# Mutations in a minibinder against a head-tail adaptor protein

The target is a head-tail adaptor protein.

Target sequence: MAKNLNPSRMTIKLDFGANDPTGKRNPNTGKQESAFKIKFTKWAGKWTLTQTQALNLAGAKIENAAVFFVRHDKRITSDLLIHWGKDEYTIEDITYDDGLPPDGFDLITCSKKVVDHG

Starting minibinder sequence: SVIMEAYANKSEDVILDALDDIHHDLAQKGKREGLVVFVNPKIEKEGDGYKITFRLNAYEKDDELYEHMDERSIEFLERMKVVIELYIEKLNQ

Structure prediction before any mutation:
Amino acid sequence: MAKNLNPSRMTIKLDFGANDPTGKRNPNTGKQESAFKIKFTKWAGKWTLTQTQALNLAGAKIENAAVFFVRHDKRITSDLLIHWGKDEYTIEDITYDDGLPPDGFDLITCSKKVVDHG
Amino acid sequence: SVIMEAYANKSEDVILDALDDIHHDLAQKGKREGLVVFVNPKIEKEGDGYKITFRLNAYEKDDELYEHMDERSIEFLERMKVVIELYIEKLNQ
């Protein structure tokens, strides 16, 4: 992790949560409907991946990769989904930084969900 | 570090949300003055609530090491204690 991360770059707000069943079925597909339920939100920065970093993640089968950095928060676990606007992300890895100072940031490596046709 | 303590009689989740907002606001305020700001809170159960200890650090944007704070950075952080107090007052309402 870069030691000199700048917290002022943490300008986006991410929703952490899960998709919970609603008890309704989609009349077009017959499938159980789900709704995203926010558990908490965090200010975050989006890490700009180099072309090399993006290729390495794709080689590790993390396609449409995004990396977010946030202030360390024990509530963040890899089973959570992340929403940023209309986009949904799954957490692939969390790299923790526990040193003092100027530390306490976590890197969250994510895959952006691709919308299926049909 | 500039040290500040506060108390909140709220759940840990509510406090964690407030701390994220505090860090964001201080970081943005520091940016306007050319500073990089770190807020390292520690939460400890105390009585019916929590004691929150803030360890504040600020450095010039172009500082490569982030090892020593100059007087301007310390003075900025002393002003930020007032901002934190306002957040804590709102949290405790």

All structures and outcomes described here are model predictions, and none has been tested by experiment.

1. Mutating the binder from D to E at position 21 and H to Q at position 23, both in its first helix, is predicted to strengthen binding. E21 keeps the salt bridge to target K13 and the hydrogen bond to W43. H23 lay against target P7, R71 and F105, whereas Q23 touches only R71, retaining a hydrogen bond that now involves backbone. Binder D13 gains a salt bridge to target R75, while binder D20 stops packing against W43. Neither mutation can be credited alone, and both pass into the new parent.

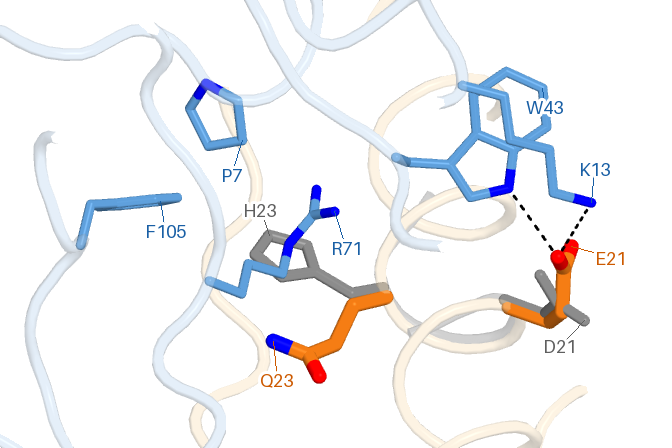
H23Q and D21E with target P7, K13, W43, R71 and F105, showing old side chains in gray, new ones in orange and target residues in blue. These views use one predicted model apiece and draw its polar contacts as dashes; the text counts only contacts that most of the models share.

2. L to F at position 16 leaves predicted binding about the same. The leucine, in the first helix, rests on target R75, and the larger ring also reaches K74. The long stems of these basic side chains apparently accept either hydrophobic partner, and the parent keeps L16.

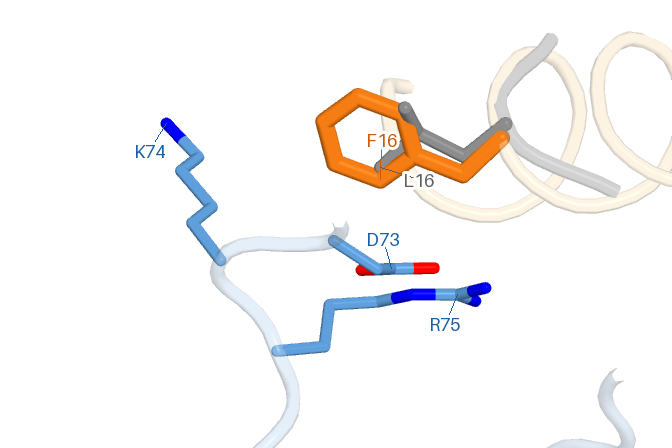
L16F with target D73, K74 and R75.

3. D to L at position 20, together with N to I at position 40, scores far below the parent, and no reliable binding pose emerges. Binder D20, in the first helix, forms a salt bridge with target K42 and a hydrogen bond to the backbone of W43, and leucine can supply neither. N40, in a binder loop, only grazes target P102 and D103. Position 20 is therefore the likelier cause, though the trial does not separate them.

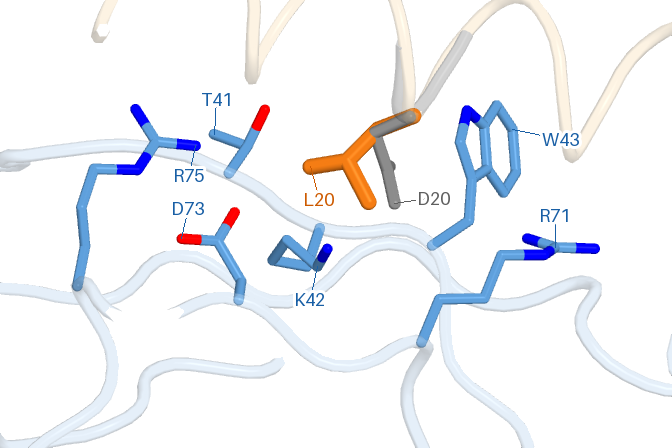
D20L laid onto the parent's pose, with target T41, K42, W43, R71, D73 and R75.

4. With Q to R at position 23, computed binding goes down sharply. The arginine still packs against target R71, but it lacks the parent's hydrogen bond and brings a positive charge close to target K42 and R71. The salt bridge from binder D13 to R75 also disappears. Repulsion within this basic patch is a plausible explanation.

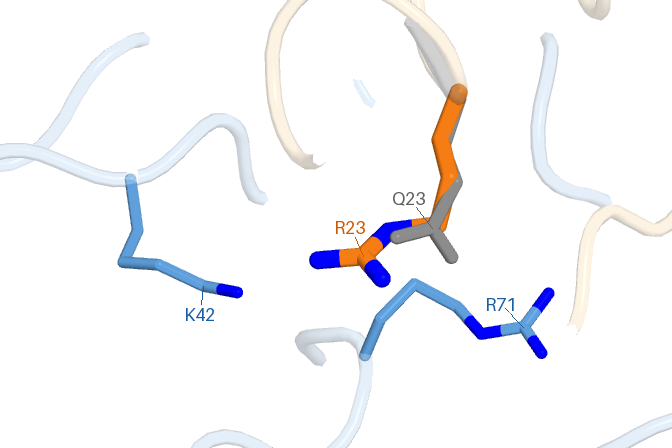
Q23R with target K42 and R71.

5. A to Q at position 27 is strongly disfavored by the calculation. Both residues sit against target P7 from the first helix. Binder D20, N40 and Y66 gain packing on target W43, D103 and P102, respectively, but Q23 loses its backbone hydrogen bond to R71. The longer side chain may shift the helix from a close fit that alanine permits.

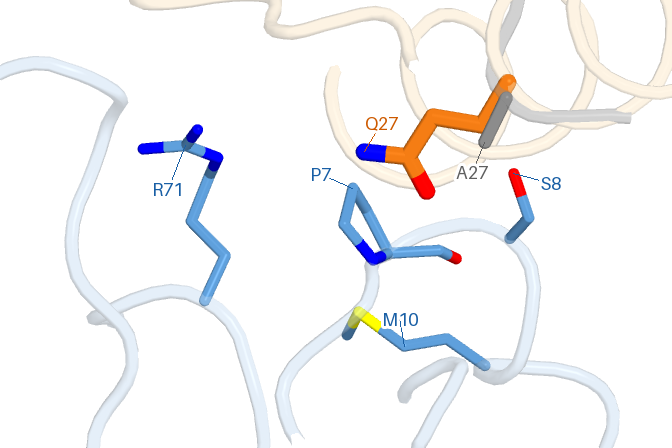
A27Q with target P7, S8, M10 and R71.

6. Combining D to F at position 20 with Q to I at position 28 is expected to hurt binding severely, and the model cannot place the binder with confidence. The aromatic ring cannot reproduce the aspartate's polar bonds to target K42 and W43. Farther along the helix, isoleucine removes the group that hydrogen-bonds to the backbone of target S8. Either loss could contribute.

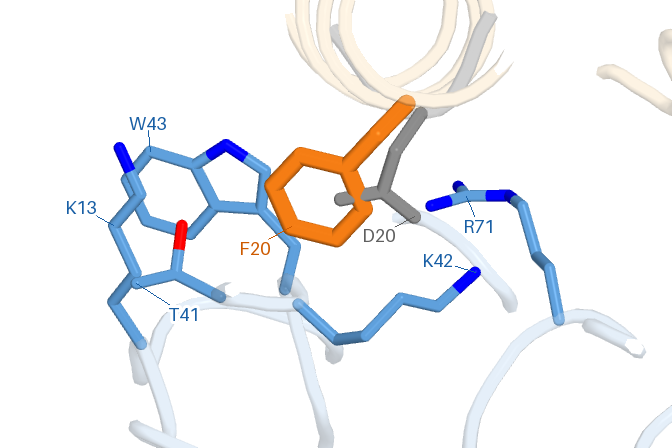
D20F laid onto the parent's pose, with target K13, T41, K42, W43 and R71.

7. D to W at position 13 plus D to I at position 20 is predicted to weaken binding greatly. The parent's aspartates pair with target R75 and K42, respectively, and the variant has no dependable pose. Stripping negative charge from a helix that faces a basic surface probably accounts for this, although each mutation's share is unknown.

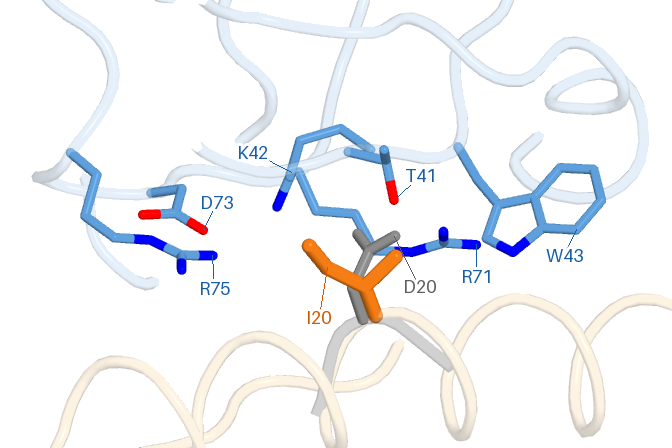
D20I laid onto the parent's pose, with target T41, K42, W43, R71, D73 and R75.

8. The variant with D to E at position 13 and D to M at position 20 scores far below the parent, again with an uncertain pose. Glutamate preserves the charge that paired with target R75, while methionine, though flexible, has no charge to offer target K42. Suspicion thus falls mainly on the loss of binder D20.

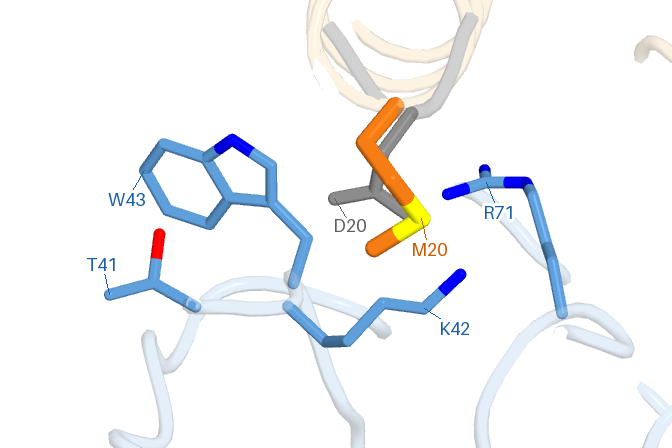
D20M laid onto the parent's pose, with target T41, K42, W43 and R71.

9. Computed binding drops steeply when D to E at position 13 accompanies F to Q at position 38. E13 maintains the salt bridge to target R75. In the binder's second strand, F38 packed against target P7 and F105, whereas Q38 lies against P102 and D103 instead. The missing nonpolar contact is the more probable cause, since an aromatic ring suits proline and phenylalanine better than an amide does.

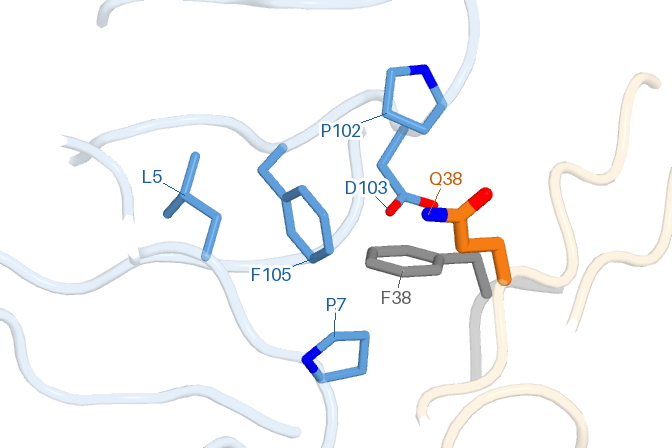
F38Q with target L5, P7, P102, D103 and F105.

10. The calculation heavily disfavors F to S at position 38 with K to N at position 42. S38 gives up target P7 and F105, touching P102 and hydrogen-bonding to its backbone and to D103. Binder V36 and Y66 also gain packing on target P102 and P101, respectively. Binder position 42, in the third strand, has no lasting target contact before or after, which suggests that the new contacts fail to compensate for the lost ring.

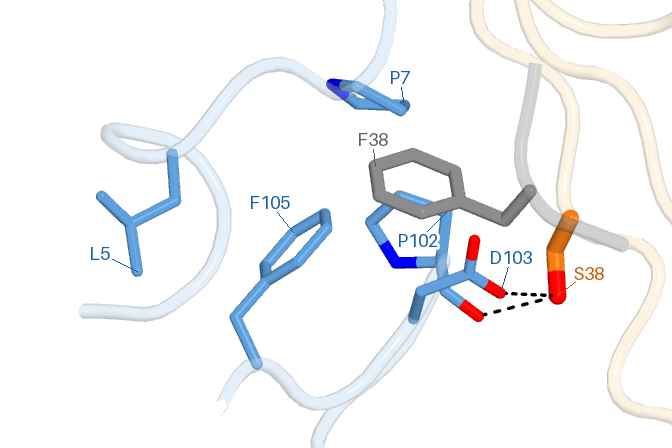
F38S with target L5, P7, P102, D103 and F105.

11. E to D at position 12 and D to S at position 13 together score level with the parent. In the first helix, the shorter D12 keeps the salt bridge to target K74 but no longer packs against it. S13 replaces the salt bridge to target R75 with hydrogen bonding. This end of the helix seems to tolerate small polar alternatives, and the parent stands.

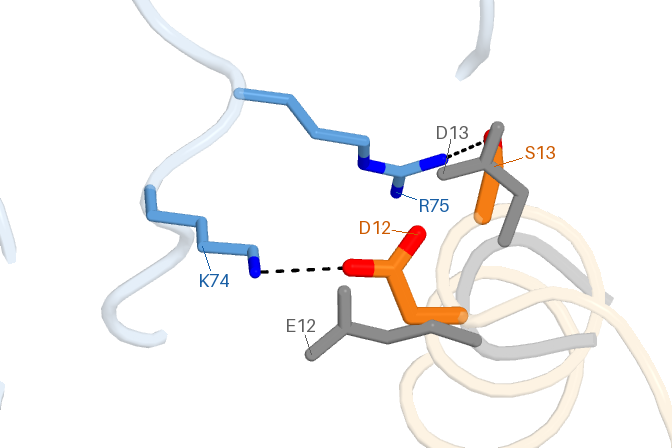
E12D and D13S with target K74 and R75.

12. L to G at position 65 is expected to help binding. Neither residue in this binder loop makes steady contact with the target, but binder A27 gains packing on target S8, and N40 on D103. Glycine may free the loop and let the binder settle differently, though the contacts do not establish a cause. This variant becomes the parent.

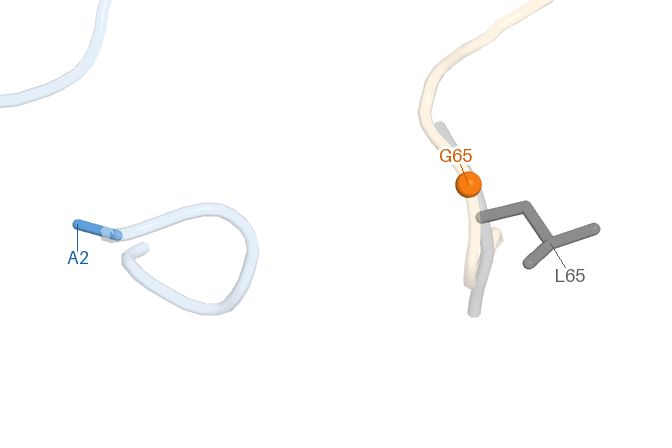
L65G with target A2.

13. Computed binding hardly moves with Q to M at position 28. The glutamine's hydrogen bond to the backbone of target S8 gives way to packing against that residue, and binder A27 loses its own S8 contact. The hydrogen bond appears dispensable when methionine fills the space. Q28 is retained.

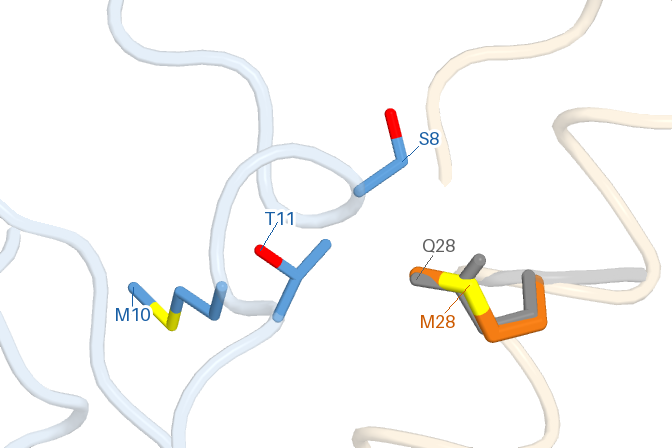
Q28M with target S8, M10 and T11.

14. K to A at position 31 with Y to I at position 59 is predicted to have little effect on binding. In the first helix, A31 only brushes target S8, against which the lysine packed, and A27 also loses that contact. In the fourth strand, I59 gives up the tyrosine's contact with target P102. These contacts seem to be secondary, and the parent is unchanged.

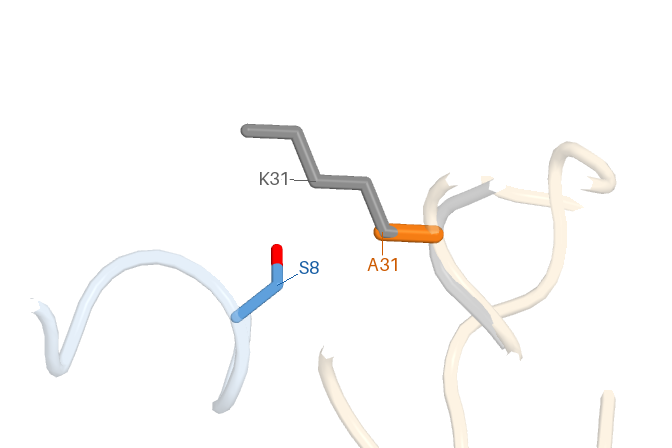
K31A with target S8.

15. The calculation is essentially indifferent to E to I at position 5. This site in the binder's first strand has no persistent target contact with either residue, consistent with its lying outside the interface. The mutation is not carried forward.

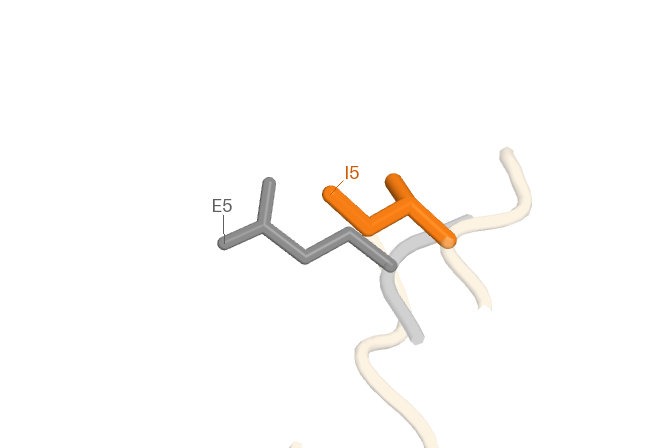
E5I, with no target residue close enough to be drawn.

16. K to E at position 42 scores about the same as the parent. Although the target's binding surface is rich in basic residues, neither side chain at this third-strand position engages it steadily, which probably explains why reversing the charge matters so little. The parent keeps its lysine.

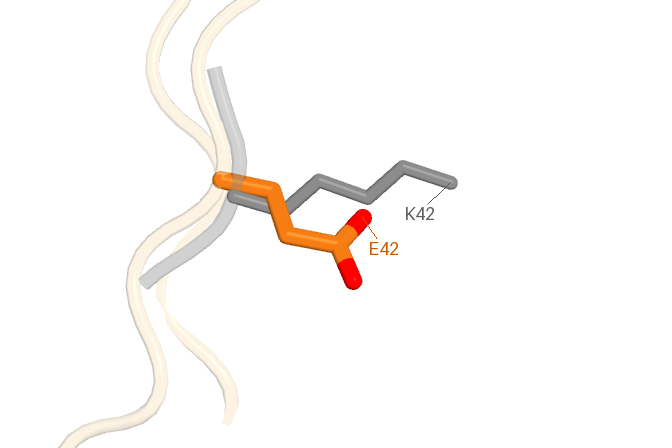
K42E, with no target residue close enough to be drawn.

The best design overall is the variant from trial 12, which carries D21E, H23Q and L65G. It scores far above the starting design, and its interface is predicted with confidence.

Final sequence: SVIMEAYANKSEDVILDALDEIQHDLAQKGKREGLVVFVNPKIEKEGDGYKITFRLNAYEKDDEGYEHMDERSIEFLERMKVVIELYIEKLNQ

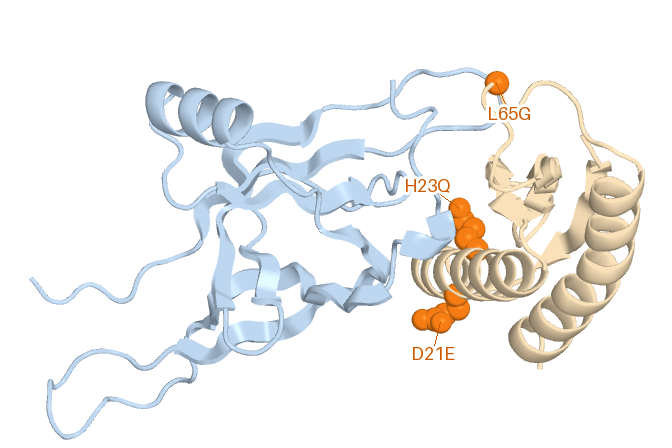
The final complex, with the target in pale blue, the binder in pale orange and side chains that differ from the start as orange spheres.

Against this target, the predictions favor a helix that presents acidic side chains to a basic surface. Binder E12 pairs with target K74, D13 and D17 with R75, D20 with K42, and E21 with K13. D20, which also bonds to the target's W43 backbone, appears especially important: every hydrophobic replacement came with loss of a reliable pose, although each had a companion mutation. Binder H24, never varied, packs on target W43 and bonds to the M10 backbone.

Beside target R71, the predictions favor neutral glutamine over arginine at binder position 23. Around target P7, they favor a small alanine at position 27 and, judging from paired mutations, an aromatic ring at position 38. Glycine is preferred to leucine at loop position 65, apparently indirectly, while positions 5, 12, 13, 16, 28, 31, 42 and 59 each accept some substitution with little predicted change. The changes to avoid are a hydrophobic residue at 20, positive charge at 23, added bulk at 27 and a polar replacement for F38.